The binder covered a patch where several strands of the target meet neighboring loops, with aromatic and aliphatic side chains bordered by lysines, an arginine and an aspartate. The target was an archaeal TfoX family protein, possibly just one domain of it, and the design was a 75-residue minibinder. Nothing was tested at the bench: all structures and effects on binding were computed.

Target sequence: MADVAELKAALVAALSPLDGITWKRMFGCDAVFYNDMIFALVWKEGRLGLKYTEPEDFAERMAHSGSDRWSPGGRTTKHWILIPSSVAESTSQLSGWASIAHATIL

Starting binder: QIFDDLENYSEKELKKLVKQIANEIKVLRQIFGKDEDLSRIEEIAYSILKSPSSYHLVVIIRFFKYLHKFLKKFQ

Predicted complex (target, then binder):
Amino acid sequence: MADVAELKAALVAALSPLDGITWKRMFGCDAVFYNDMIFALVWKEGRLGLKYTEPEDFAERMAHSGSDRWSPGGRTTKHWILIPSSVAESTSQLSGWASIAHATIL
Amino acid sequence: QIFDDLENYSEKELKKLVKQIANEIKVLRQIFGKDEDLSRIEEIAYSILKSPSSYHLVVIIRFFKYLHKFLKKFQ
Repeated sequence: MADVAELKAALVAALSPLDGITWKRMFGCDAVFYNDMIFALVWKEGRLGLKYTEPEDFAERMAHSGSDRWSPGGRTTKHWILIPSSVAESTSQLSGWASIAHATIL
Repeated sequence: QIFDDLENYSEKELKKLVKQIANEIKVLRQIFGKDEDLSRIEEIAYSILKSPSSYHLVVIIRFFKYLHKFLKKFQ
């Protein structure tokens, strides 16, 4: 079980080798940007949201047990996944998932 | 939250808040894509920023109430 602060620290570590990362508070959450494009979010209730714009990347990650479509307020997002807590708590898995999300941002 | 005590803000502070909110709307469009509610909110925000006079006080208050209702969906 990880709280928001622990998840933010894990995401900071996973993103540390990547260039061009900026953090902002948005929607009451810590949000991550690359080239002015949001691609990651520390969501409420201990979940991390990541954006995957390539259909194959999205489909592969949505197939993992514990993945959910991110649908804030019942509004469907096209490219966003709340990643499995098991992935978020694994340094190596989170680094892989975050690197793919970052690599697809134009 | 920025929606409390709006009547206590100066015109300069209200304009700064509208600009900050417009930036958030831009990010929401990146998340959701095209959305009629977001487009309307963004249009009102730019209208307020184009005319900084107090003539828009009622419009500014209406804008923040509508925006607040929309953003509650993230909570």

Each variant was built on the working design, meaning the best so far, and compared with it. All substitutions were in the binder.

## Variant 1: I21V

Ile21, in binder helix 2, had no lasting contact with the target. Shortening it to valine left predicted binding about the same. Val21 made no contact either, and although binder Phe74 picked up target Phe27 and Trp70, this brought no clear benefit. The starting sequence remained the working design.

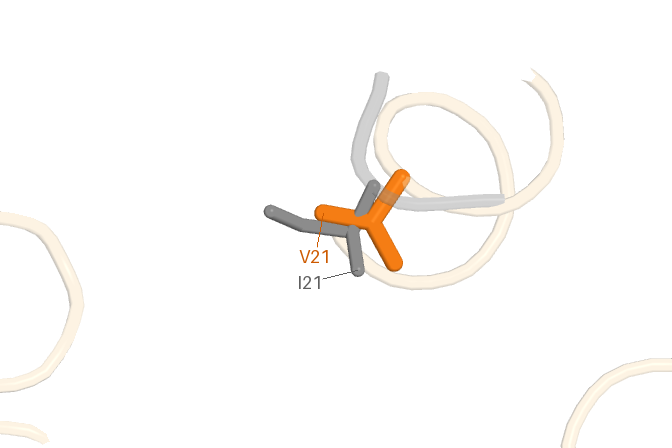
I21V, with no target residue near enough to draw; close-ups show the old side chain in gray, the new one in orange and target residues in blue. In every panel, a dashed line is a polar contact in that particular model; the discussion ignores those that don't recur across predictions.

## Variant 2: N23I

Asn23, also in helix 2, only grazed target Met26. With isoleucine there, predicted binding hardly moved, and the substitution was set aside. Ile23 had no consistent partner, suggesting that the original touch mattered little.

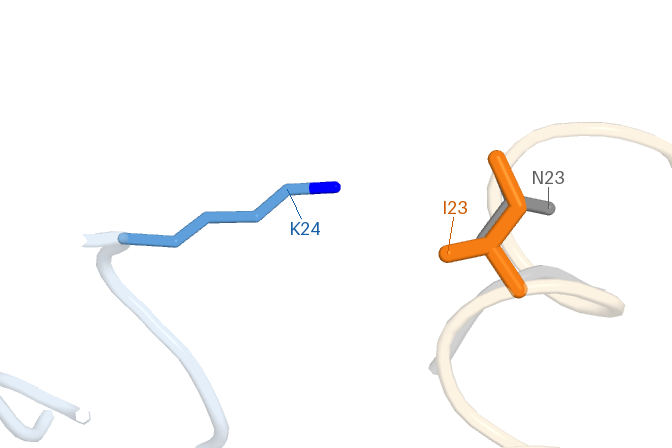
N23I beside target Lys24.

## Variant 3: F3L, I60Q, F74I

Phe3 in helix 1 and Ile60 in helix 4 did not engage the target, whereas Phe74, later in helix 4, rested against target Trp43 and Pro72. The trio made no real difference to predicted binding and was not kept. Leu3 and Gln60 stayed out of contact, while Ile74 just brushed target Trp43, Lys44 and Pro72. An aromatic ring at 74 therefore seemed dispensable in this combination.

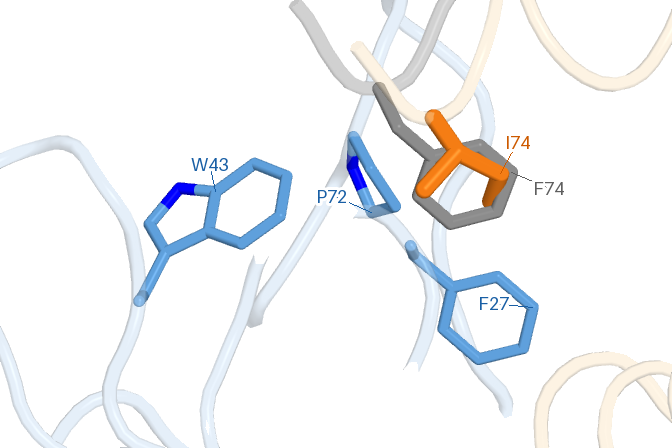
F74I with target Phe27, Trp43 and Pro72.

## Variant 4: K73V

Lys73 in helix 4 formed a backbone-to-backbone hydrogen bond with target Gly73, and its positive charge lay near that of target Arg75. Predicted binding was weaker with valine, so lysine stayed. The variant could not be placed reliably on the target, leaving no contacts to interpret. Valine removed a possible repulsion, but its branched side chain suits helices poorly and may have disturbed this end of helix 4.

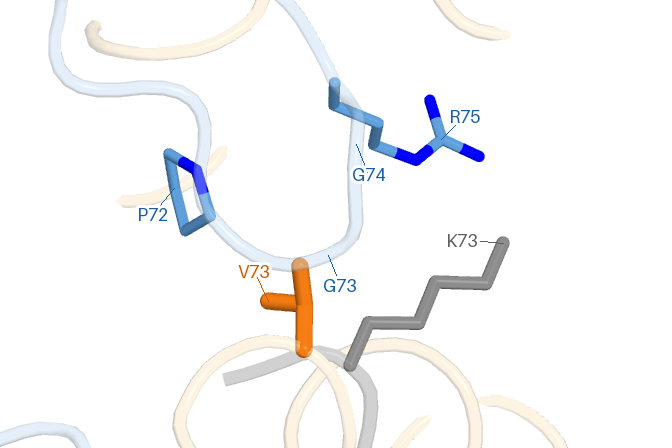
K73V laid onto the earlier design's pose, with target Pro72, Gly73, Gly74 and Arg75.

## Variant 5: I31E, F32S

In helix 2, Ile31 nestled among target Phe27, Ile38, Trp70, Thr77 and Trp80, and Phe32 lay against target Pro72, Arg75 and Thr77. Replacing both gave far weaker predicted binding, and the pair was discarded. No dependable pose emerged. Burying a carboxylate among nonpolar groups is costly, and serine covers much less surface than phenylalanine, so either substitution could have been responsible.

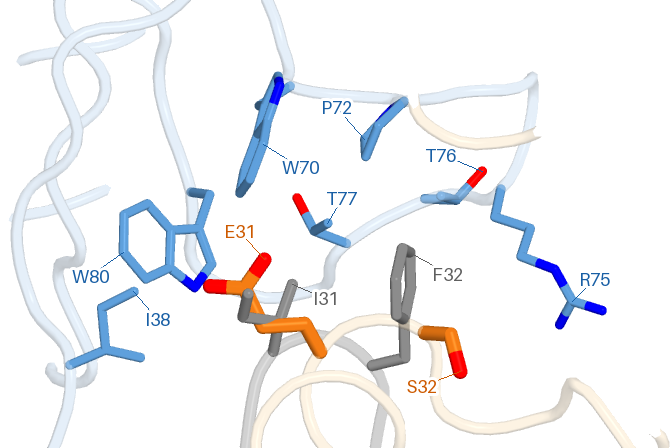
I31E and F32S laid onto the earlier design's pose, with target Ile38, Trp70, Pro72, Arg75, Thr77 and Trp80.

## Variant 6: N23Q, V27A

Asn23 skimmed target Met26, while Val27, a turn further along helix 2, touched target Met26, Phe27, Phe33 and Ile38. Predicted binding was essentially unchanged, as was the working design. Gln23 still skimmed Met26, Ala27 reached only target Phe27, and binder Lys73 lost its backbone hydrogen bond. Valine's wider contacts, and that bond, apparently mattered less than the structure suggested.

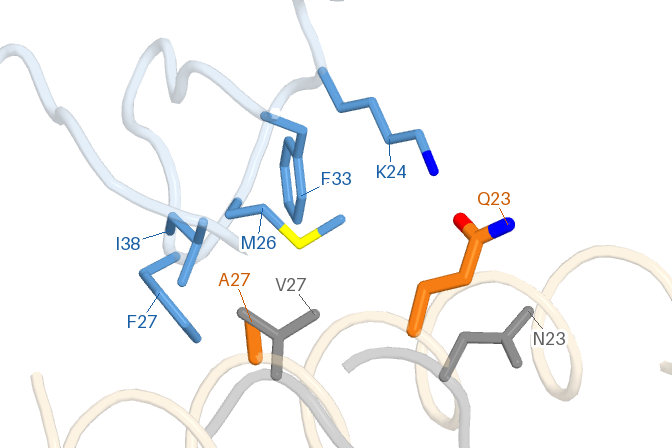
V27A and N23Q with target Lys24, Met26, Phe27, Phe33 and Ile38.

## Variant 7: Q75D

The binder's C-terminal Gln75 made glancing contact with target Lys44. Aspartate gave about the same predicted binding and was not adopted. It formed a hydrogen bond to Lys44 involving the backbone, while binder Lys73 lost its bond to target Gly73. A bond at a mobile chain end may be worth little.

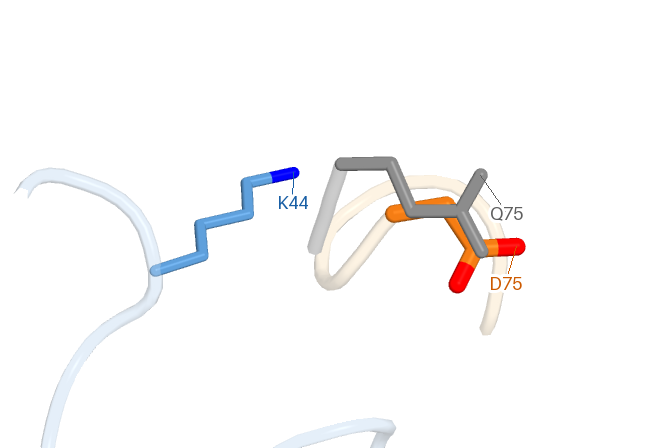
Q75D next to target Lys44.

## Variant 8: K15L, D37E

Lys15 in helix 2 had no target partner, and Asp37 in helix 3 formed a salt bridge with target Arg75. No appreciable change in predicted binding followed, and neither substitution was retained. Leu15 made no contact, and the Lys73 backbone bond was again absent. Glu37 kept the salt bridge, probably because a flexible arginine can meet either length of acid.

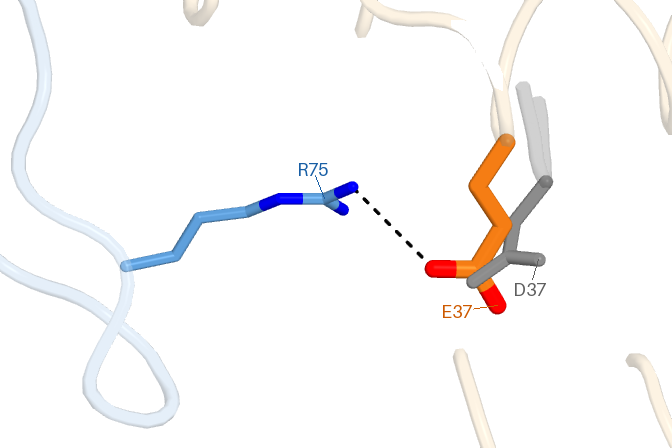
D37E with target Arg75.

## Variant 9: E24M, V27M, L71F

Binder Glu24 leaned on target Met26, Val27 sat against target Met26, Phe27, Phe33 and Ile38, and Leu71 in helix 4 had no regular contact. Together the substitutions weakened predicted binding and were dropped. The modelled placement was too uncertain to give contacts. Position 27 had accepted a smaller residue, so crowding by methionine was plausible, but the other substitutions could not be excluded.

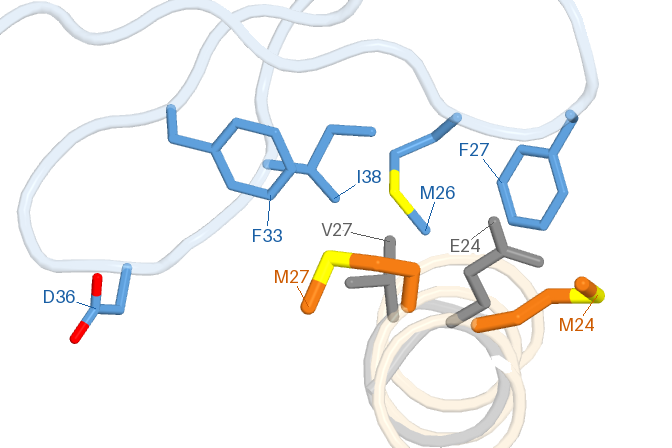
V27M and E24M with target Met26, Phe27, Phe33, Asp36 and Ile38.

## Variant 10: L28F, F32D

Leu28 in helix 2 touched target Phe27, and binder Phe32 covered target Pro72, Arg75 and Thr77. This variant was rejected, its predicted binding being much weaker. It had no trustworthy pose. Aspartate could in principle pair with Arg75, but it cannot replace a broad nonpolar face, and the bulkier residue at 28 may also have fitted poorly.

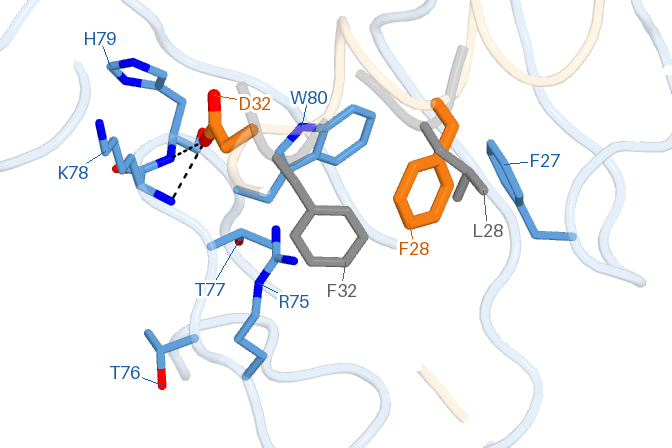
F32D and L28F with target Phe27, Arg75, Thr76, Thr77, Lys78, His79 and Trp80.

## Variant 11: D35W

Asp35, in the loop after helix 2, made a salt bridge with target Arg75. Swapping it for tryptophan kept predicted binding level, so aspartate stayed. Trp35 lay against the same arginine. Aromatic rings can interact favorably with arginine, and this contact may have made up for the lost charge pair.

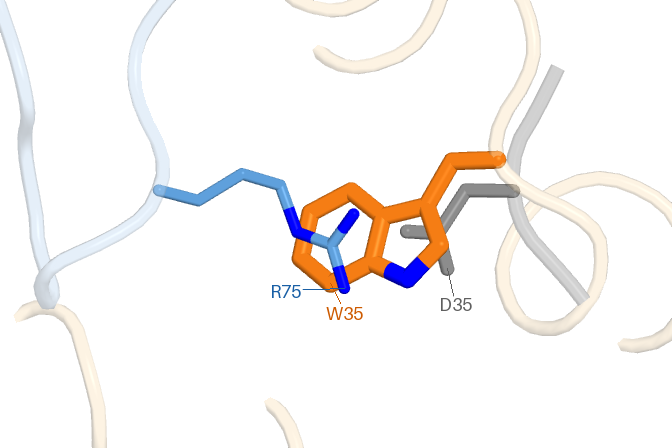
D35W with target Arg75.

## Variant 12: A22L, E24D

Both positions were in helix 2, where Ala22 did not reach the target and Glu24 touched target Met26. Predicted binding became stronger, and this was the new working design. Leu22 made no contact, and Asp24 still touched Met26. Elsewhere, binder Gln30 gained a backbone hydrogen bond to target Lys51, Lys73 settled against target Arg75, and Phe74 exchanged target Pro72 for Phe27. The binder may have seated itself a little differently, though neither substitution could be credited alone.

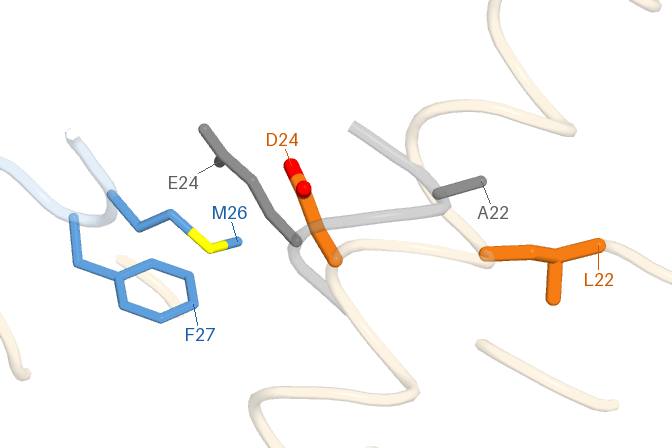
E24D and A22L with target Met26 and Phe27.

## Variant 13: L28K, Q30E

Leu28 rested on target Phe27. Gln30, also in helix 2, hydrogen-bonded to the backbone of target Asp36 and Ile38, touched Met37 and Ile38, and had the backbone bond to Lys51. The outcome was far weaker predicted binding, and both substitutions were abandoned. No reliable pose was found. Glutamate lacks glutamine's side-chain hydrogen bond donor and would bring negative charge near Asp36, while lysine would put a charge at a nonpolar contact. Either could explain the loss.

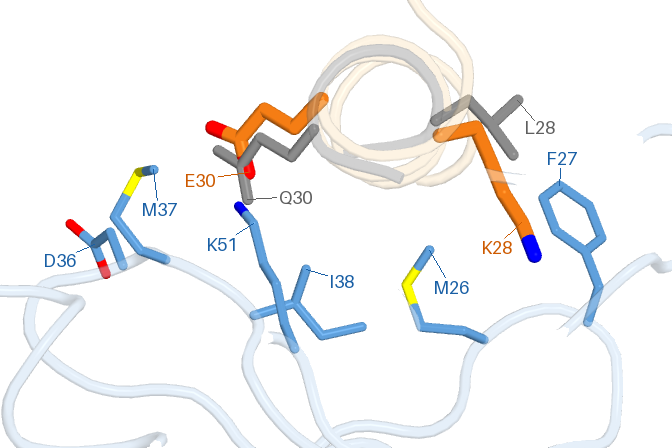
Q30E and L28K with target Met26, Phe27, Asp36, Met37, Ile38 and Lys51.

## Variant 14: D37E

In the current working design, Asp37 no longer held a consistent contact with the target. Glutamate, now tried alone, left predicted binding much as it was and was not carried forward. It restored the salt bridge to target Arg75, while binder Phe74 regained target Pro72 and Ile31 lost target Thr77. The bridge thus appeared optional.

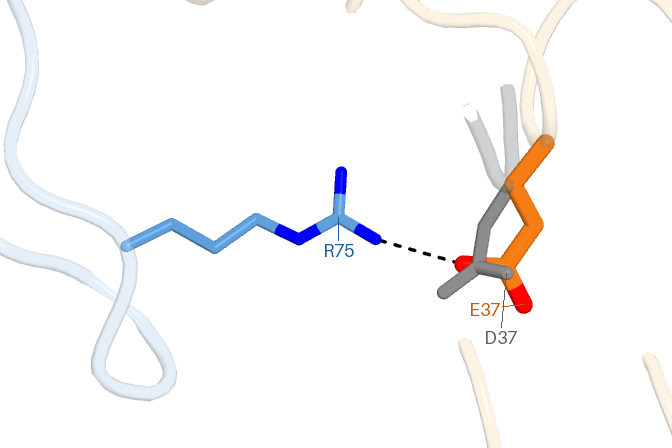
D37E alongside target Arg75.

## Variant 15: I31V, F32L, K34L

Ile31 contacted target Phe27, Ile38, Trp70, Thr77 and Trp80, Phe32 contacted target Pro72, Arg75 and Thr77, and the loop residue Lys34 had no partner. Predicted binding came out weaker, so the working design stood. Val31 lost Thr77, Leu32 kept only Arg75, and Leu34 touched nothing consistently. Binder Gln30 also lost target Lys51, Lys73 came off Arg75, and Phe74 traded Trp43 for Pro72. The smaller side chains at 31 and 32 probably filled the site less well, although no substitution was isolated.

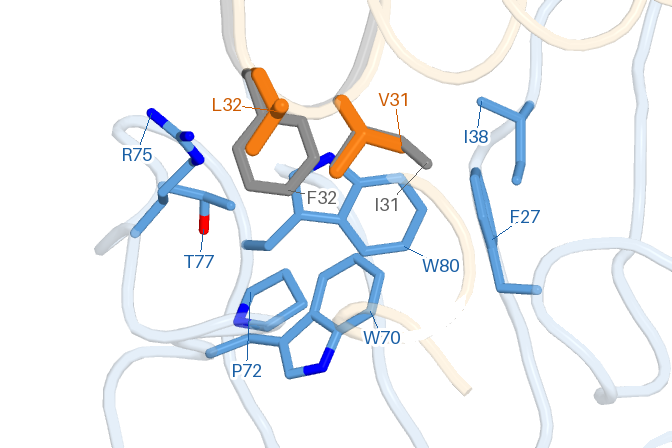
I31V and F32L with target Phe27, Ile38, Trp70, Pro72, Arg75, Thr77 and Trp80.

## Variant 16: R29K, F64L, Y66G

Neither Arg29 in helix 2 nor Phe64 and Tyr66 in helix 4 had a persistent target contact. The combination strengthened predicted binding and became the working design. The new residues made no contact either, and the only addition was binder Asp24 touching target Phe27. The contacts did little to explain the gain, which may have arisen within the binder's fold.

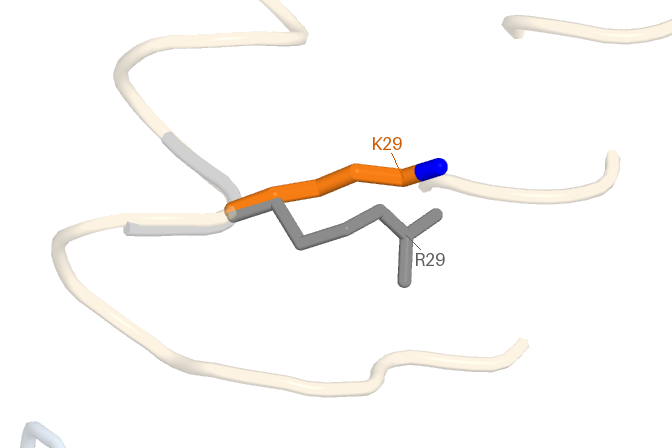
R29K, with no target residue close enough to draw.

## Variant 17: F63A

Phe63 in helix 4 did not engage the target. With alanine, predicted binding was stronger, and the substitution was kept. Ala63 made no contact, so the interface offered no explanation. Removing the ring might have let the binder's helices settle differently.

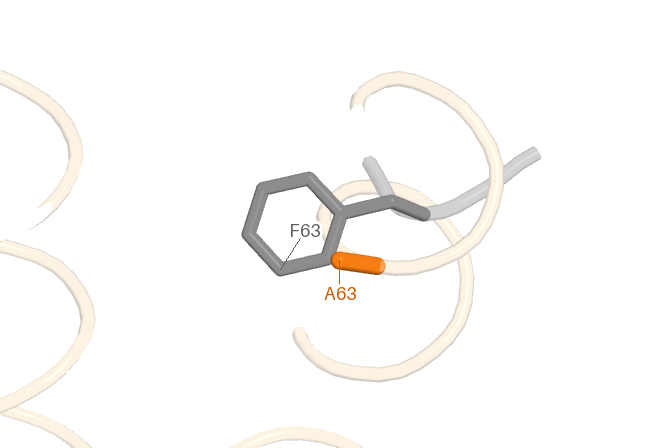
F63A, with no target residue within drawing range.

## The resulting design

Variant 17 was the best overall, carrying A22L, E24D, R29K, F63A, F64L and Y66G. Its predicted binding was far stronger than that of the starting binder, and its interface was modelled with confidence.

Final binder: QIFDDLENYSEKELKKLVKQILNDIKVLKQIFGKDEDLSRIEEIAYSILKSPSSYHLVVIIRALKGLHKFLKKFQ

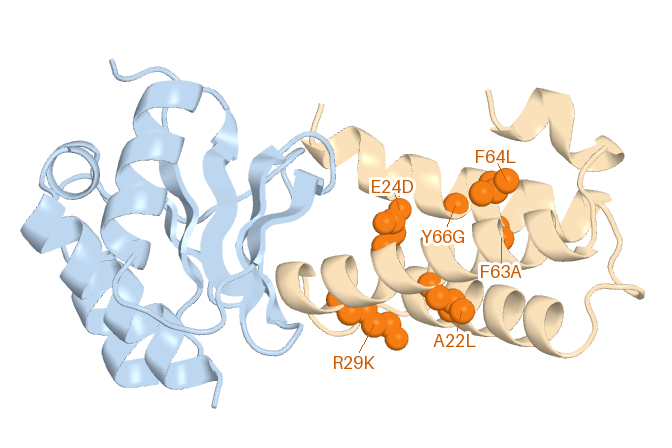
The whole final complex, with the target in pale blue, the binder in pale orange and side chains that differ from the start as orange spheres.

## What the predictions favored

Binder helix 2 carried most of the interface. The predictions favored isoleucine at 31 against target Phe27, Ile38, Trp70 and Trp80, phenylalanine at 32 across target Pro72, Arg75 and Thr77, leucine at 28 on target Phe27, and glutamine at 30 to bond with the target backbone. Variants that introduced charge here, or shrank 31 and 32, had weaker predicted binding, though all changed several residues at once. Valine or alanine suited 27, and aspartate at 24 belonged to an improving pair.

In helix 4, lysine was preferable to valine at 73. Phe74 finished against target Phe27, Trp43 and Trp70, but isoleucine had been tolerated there. Salt bridges to target Arg75 looked negotiable, as did the binder's terminal residue. Of the retained substitutions, only E24D touched the target, so the predictions favored preserving the nonpolar center and Gln30 while exploring the scaffold around them.